Editing a minibinder against a ferric uptake regulation protein

The target is the ferric uptake regulation protein from an Acidobacteriota bacterium.

Target sequence: MHPPLATSLKVPPAGEENAQFRALLRRDGLRMTPERSIILEEIFKVEGHFQPDDLLVRFRTNGVRISRATIYRTLDLLVSCGLVRREIFTGGVHYERAHDVEGHAHHDHLVCISCSAIFEFHNSEIERLQEVVCREFDFEPHSHSHQISGLCAGCRQRAAAV

Starting binder: EKLKKAKEKAKELIEEYGEIETKIKLSFKNGIYSYELELSRGGFSMSFYDDIYKKEEDFIDDIEFFFKWFDRNSKEYIAQQ

Structure prediction before any mutation:
């Protein structure tokens, strides 16, 4: 019995993500401050998309004092090192971990055009069909992003009520 | 006092950045009262929330920071349309 190939699933442990971030900070002449470490840790507790001020509110709720500027700049750094994705939706600028706990890339979203709710999805059949399409064109994929815009269940119910 | 100064600063920034609609109000989110500054441009809107107890100078600085940040991101959104 052969172990599965590890190359198709990159699940960095928390220590590896910390090391990736430290490497970028060092390259840019910056250091891992306590605030940057706290922000990194908090991001891994958030499921799905968030806006920068969601972190600010979470920190205030927990009695942690970090300035808005520090949060925003740290998110920019995390995007730069590939640990966080930044996307712009109708409801604003949103961030998410680049990979979930199991290493799956976060590229696929449903967006409600009425209330701006964002729903993440992952579907292995969609992923497989994307690979098929790429193979048909002899195309080497590096990344992808699905965004399906429409109405969430709550907004559909509201629109149906007259 | 602090809300009044925020509105005065926003008025200055609107003249500088142009075409940004602003609303400032008291908001309650996740068990915390905050001042909410909502900015809108070209169908793109974002809010930021500030602690009502924050020192006035820091609050004003955050408003400037958010306008600059919003200007950059709203232009990017519009360009993607």

All structures and binding outcomes here are computed predictions, not laboratory measurements.

Round 1. What happens when the starting binder takes three edits: D to W at position 50, D to Y at position 62 and E to I at position 76?

Result: a large predicted loss. Binder D50, on the third strand, only grazes the target, but on the second helix D62 forms a salt bridge with target R68, and E76 forms one with target R86 while resting against I88. The variant has no reliable docked position. Stripping acids from a surface that faces arginines is a plausible cause, though no single edit can be blamed. The starting design remains the incumbent, the best so far.

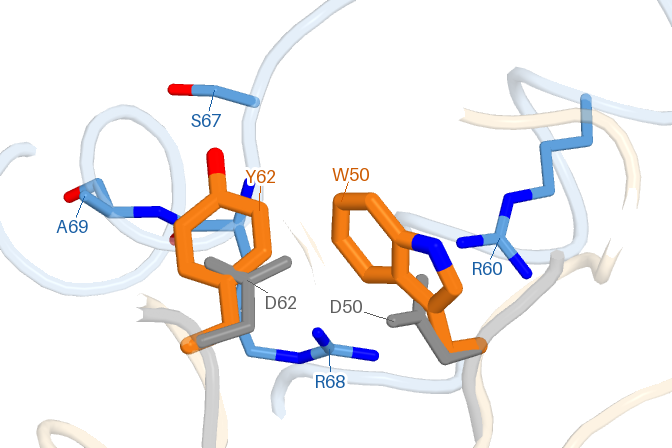
Binder edits D to Y at position 62 and D to W at position 50, overlaid on the earlier pose near target R60, S67, R68 and A69, with old side chains gray, new ones orange and target residues blue. Throughout, dashed lines are the polar contacts of just the one model drawn; the description keeps to bonds found in a majority of the models.

Round 2. How does the binder fare with F to H at position 48, F to P at position 65 and W to L at position 69?

Result: predicted binding is far weaker, and the edits are dropped. In the incumbent, F48 makes only glancing contact, F65 lies against target A69 and Y72, and W69 covers target P52, Y72 and V93. The variant cannot be placed with any certainty. Losing aromatic surface around target Y72 may be responsible, and proline could also distort the binder's helix.

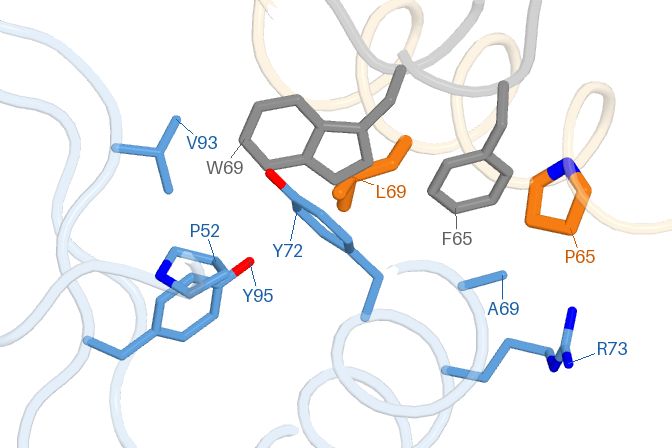
W to L at position 69 and F to P at position 65, with target P52, A69, Y72, R73, V93 and Y95.

Round 3. Does K to N at position 55, in a binder loop, make a difference?

Result: predicted affinity is essentially unchanged. Neither side chain keeps steady contact with the target, so the lost charge probably has little bearing on the interface. K55 stays.

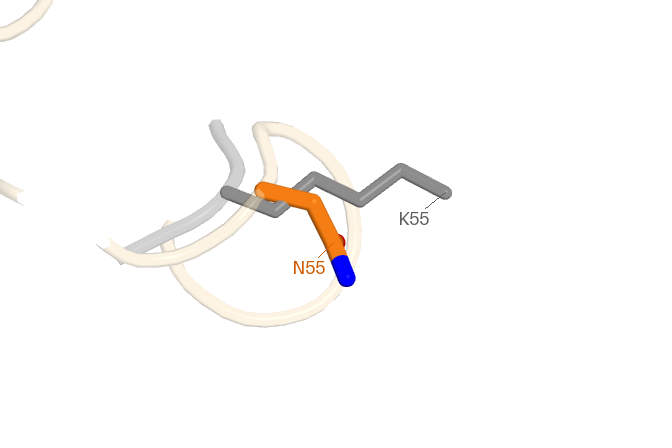
K to N at position 55, with the old binder overlaid on the new pose and no target residue near enough to draw.

Round 4. What about M to I at position 46, F to A at position 65 and Y to K at position 77?

Result: the variant ranks far lower and is discarded. Binder M46 had touched target G92 and V93, F65 had met target A69 and Y72, and Y77 had spread across target I88, F89 and T90. No dependable pose remains. The edits disturb several patches of nonpolar packing at once, so their individual costs are unknown.

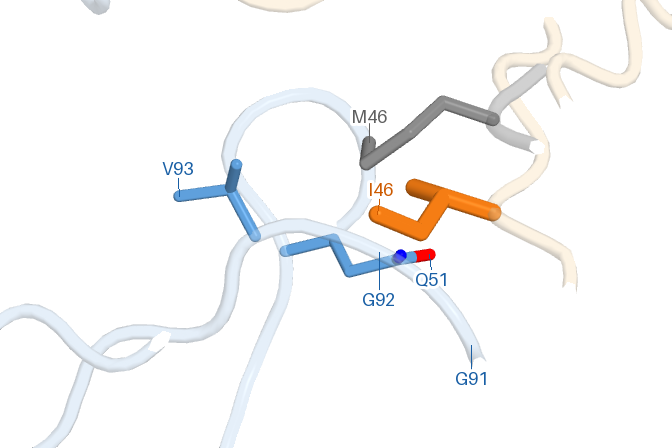
M to I at position 46, overlaid on the earlier pose beside target Q51, G91, G92 and V93.

Round 5. What comes of Y to W at position 49, F to I at position 65 and F to Y at position 66?

Result: a predicted gain, and this variant becomes the incumbent. Binder Y49 made backbone hydrogen bonds with target D53 and R68; W49 keeps the one to R68 and also packs against that arginine. I65 retains target A69 but trades Y72 for R73. Where F66 only brushed target Y72, Y66 presses on target R68 and A69 and hydrogen bonds to the A69 backbone.

The pose shifts as well. Binder D50 gains a hydrogen bond to the target R68 backbone, I52 reaches target S67, and W69 bonds to target Y95, while M46 leaves target G92. This round alone cannot say which edit helps.

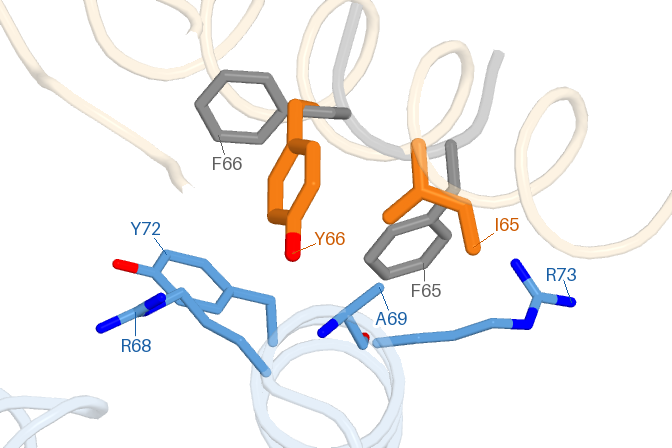
F to I at position 65 and F to Y at position 66, with the old binder overlaid on the new pose near target R68, A69, Y72 and R73.

Round 6. How does the new incumbent respond to I to E at position 52, Y to P at position 53 and N to Q at position 73?

Result: predicted affinity decreases sharply, so none is kept. In the binder loop, I52 had nestled against target R65 and S67, with Y53 skimming S67. On the helix, N73 had hydrogen bonded to target R86 and touched V93. The variant finds no convincing placement. A charge replacing a nonpolar contact, a stiffened loop and a longer amide could each contribute.

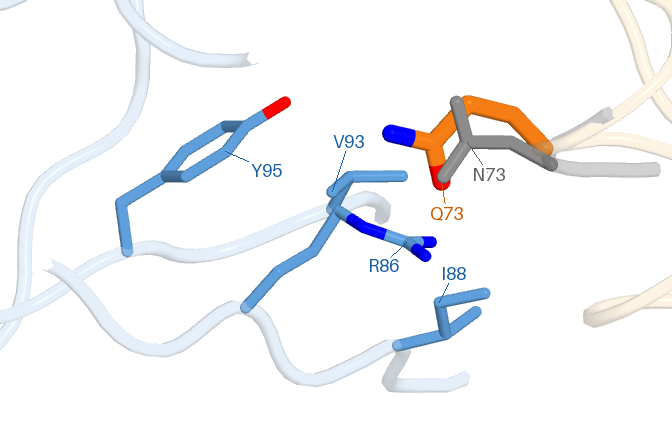
N to Q at position 73, overlaid on the earlier pose among target R86, I88, V93 and Y95.

Round 7. What does Y to L at position 66 do?

Result: the two designs rank about level, and Y66 stays. Leucine gives up the tyrosine's packing on target R68 and A69 and its hydrogen bond, and leans on target Y72 instead. That suggests the hydrogen bond is dispensable and a nonpolar side chain can serve here.

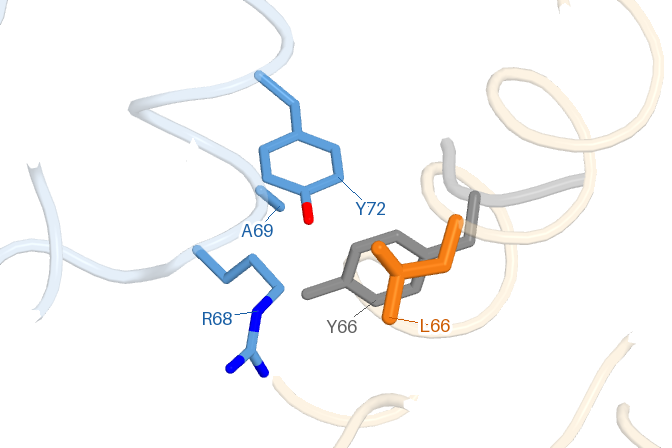
Y to L at position 66, with target R68, A69 and Y72.

Round 8. What if position 49 returns to its original residue, going from W to Y?

Result: the edit is predicted to weaken binding, so W49 is retained. Both residues make the backbone hydrogen bond to target R68, but only tryptophan also packs against it. Its broader ring system probably offers a better surface for arginine's long side chain and flat, charged tip.

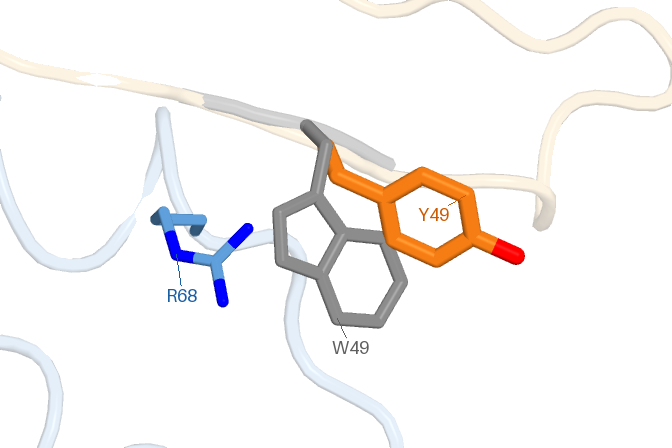
W to Y at position 49, next to target R68.

Round 9. What is the effect of F to T at position 44, on the binder's third strand?

Result: a predicted loss, and F44 stays. The phenylalanine sits against target V93, and with threonine the complex has no well-defined pose. Threonine generally suits strands, but it may be too small and polar to cover this nonpolar patch.

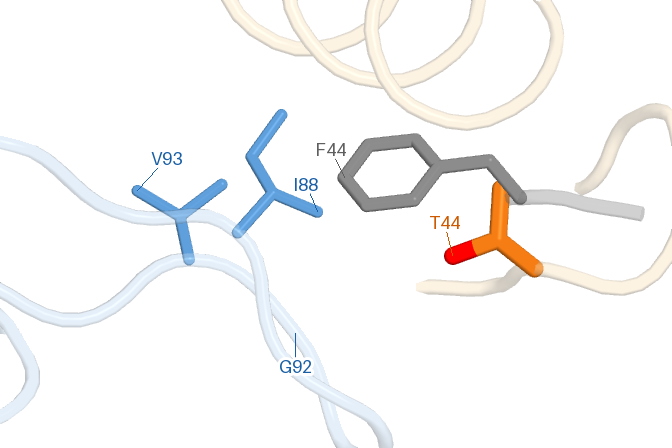
F to T at position 44, with target I88, G92 and V93.

Round 10. How does N to Q at position 73 fare by itself?

Result: it ranks lower and is not adopted. Glutamine preserves the hydrogen bond to target R86 but packs on that arginine in place of target V93. Elsewhere, binder Y66 picks up target Y72, and binder R72 is no longer near the like charge of target R86. Both changes look helpful, so the contacts do not readily explain the loss. The shorter amide may simply fit better.

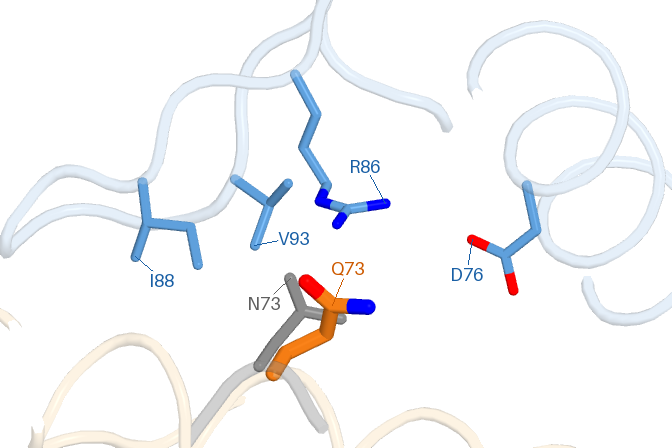
N to Q at position 73, with target D76, R86, I88 and V93.

Round 11. And F to R at position 44?

Result: predicted binding is much weaker, leaving the incumbent in place. The contact with target V93 gives way to a complex that cannot be modelled reliably. Arginine has the length that threonine lacks, so the two rounds together suggest that this site needs nonpolar character as well as size.

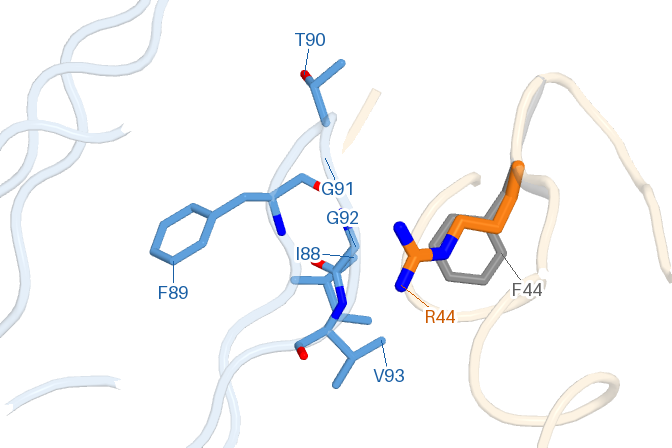
F to R at position 44, overlaid on the earlier pose along target I88 through V93.

Round 12. What follows from W to D at position 49, W to S at position 69 and Y to M at position 77?

Result: a large predicted loss, and all three are set aside. The incumbent uses W49 against target R68, Y77 against target I88, and W69 against target Y72 and V93, with a hydrogen bond to Y95. Without these rings, no trustworthy pose emerges. Their combined packing is the likely casualty, and an acid near target R68 does not rescue the variant.

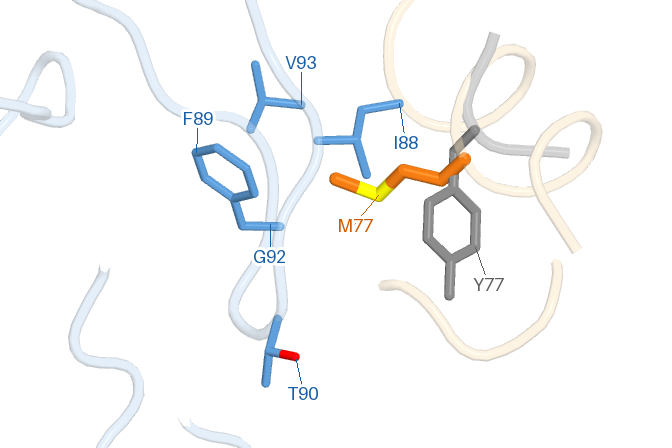
Y to M at position 77, with target I88, F89, T90, G92 and V93.

Round 13. Where do D to H at position 50, D to Y at position 62 and W to M at position 69 lead?

Result: the variant ranks far below the incumbent and is dropped. Binder D50 had formed a salt bridge with target R60 and a hydrogen bond to the R68 backbone, D62 had touched target A69, and W69 had engaged target Y72, V93 and Y95. The variant's placement is unresolved. Losing the acids, the large ring, or both could account for it.

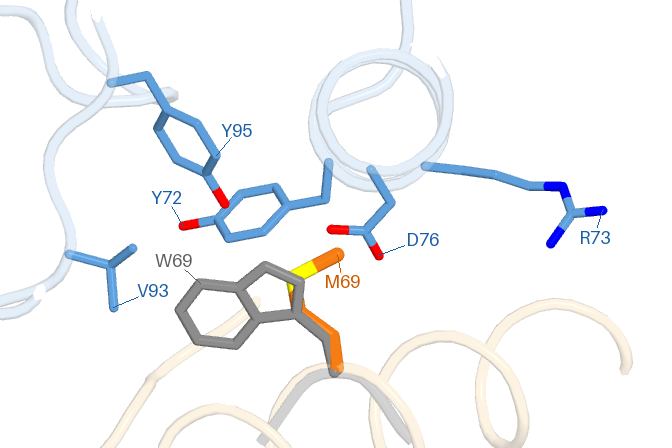
W to M at position 69, overlaid on the earlier pose near target Y72, R73, D76, V93 and Y95.

Round 14. What happens with Y to F at position 66?

Result: predicted affinity increases, making this the incumbent. Removing the hydroxyl removes the hydrogen bond to the target A69 backbone, and the ring now only grazes target R68 and Y72. Binder F44 gains contact with target G92. These contacts do not clearly explain the gain, although the leucine variant also managed without that hydrogen bond.

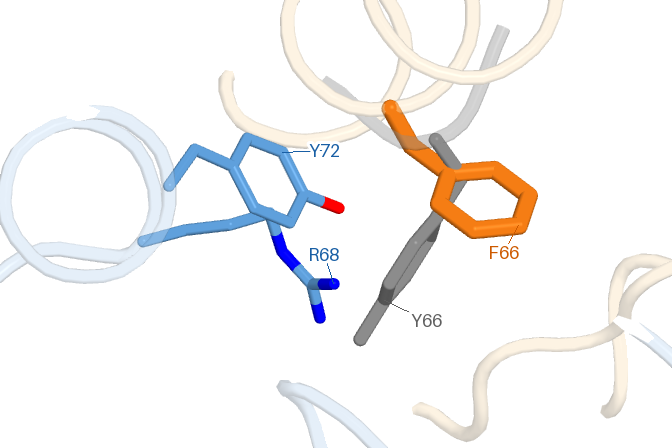
Y to F at position 66, with the old binder overlaid on the new pose beside target R68 and Y72.

Round 15. How about I to F at position 65?

Result: the edit is predicted to strengthen binding greatly, and it is carried forward. Isoleucine reaches only target A69, whereas phenylalanine spans A69, Y72 and R73 on the target helix. The wider ring plausibly fills this surface better, even though binder F44 and N73 both lose contact with target V93.

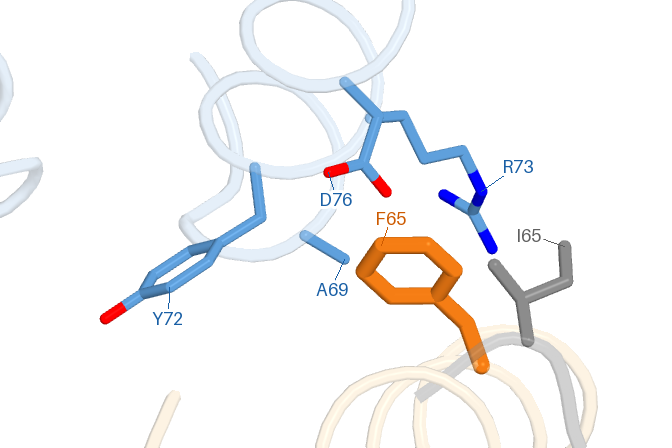
I to F at position 65, with the old binder overlaid on the new pose near target A69, Y72, R73 and D76.

Round 16. Does Q to H at position 80, near the binder's C terminus, matter?

Result: predicted binding holds about steady, and Q80 stays. Glutamine just brushes target I88 and histidine makes no lasting contact, so this position appears peripheral.

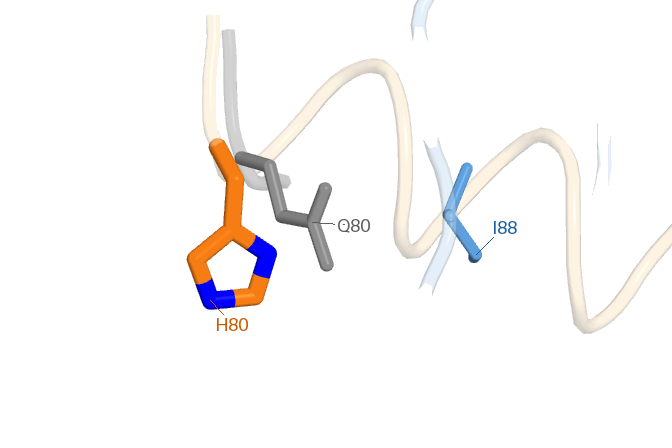
Q to H at position 80, near target I88.

The best design overall comes from round 15 and ranks far higher than the start. Because positions 65 and 66 have both returned to phenylalanine, its only net edit is Y to W at position 49. A successful group of edits can carry passengers that are better undone.

Final binder: EKLKKAKEKAKELIEEYGEIETKIKLSFKNGIYSYELELSRGGFSMSFWDDIYKKEEDFIDDIEFFFKWFDRNSKEYIAQQ

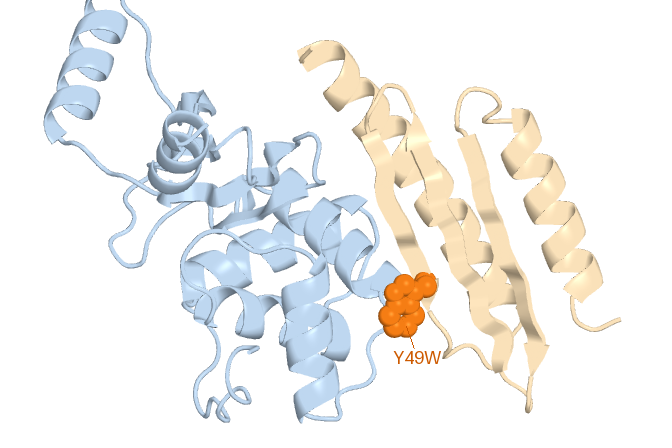
The whole final complex, with the target pale blue, the binder pale orange and the side chain that differs from the start as orange spheres.

For this target, the predictions favor aromatic packing against the helix bearing R68, A69, Y72 and R73. The clearest preferences on the binder are tryptophan at 49, against target R68, and phenylalanine at 65, with phenylalanine also ahead of tyrosine at 66. Binder F48 and W69 add cover over target Y72, and W69 extends to V93. A second patch, target I88 through G92, takes the bulky, largely nonpolar binder residues F44, M46 and Y77, while binder I52 rests on target R65 and S67.

Around this packing, the final model pairs binder acids with target arginines: D50 with R60, D62 with R73 and E76 with R86. Binder R72 meets target D76, and asparagine is preferred to glutamine at binder position 73, beside target R86.

The predictions argue against small polar or charged residues at 44 and against smaller side chains at 49 and 65. Replacing the acids, W69 or Y77 also looks risky, though those edits come only in groups. The edits at binder positions 55 and 80 make little predicted difference.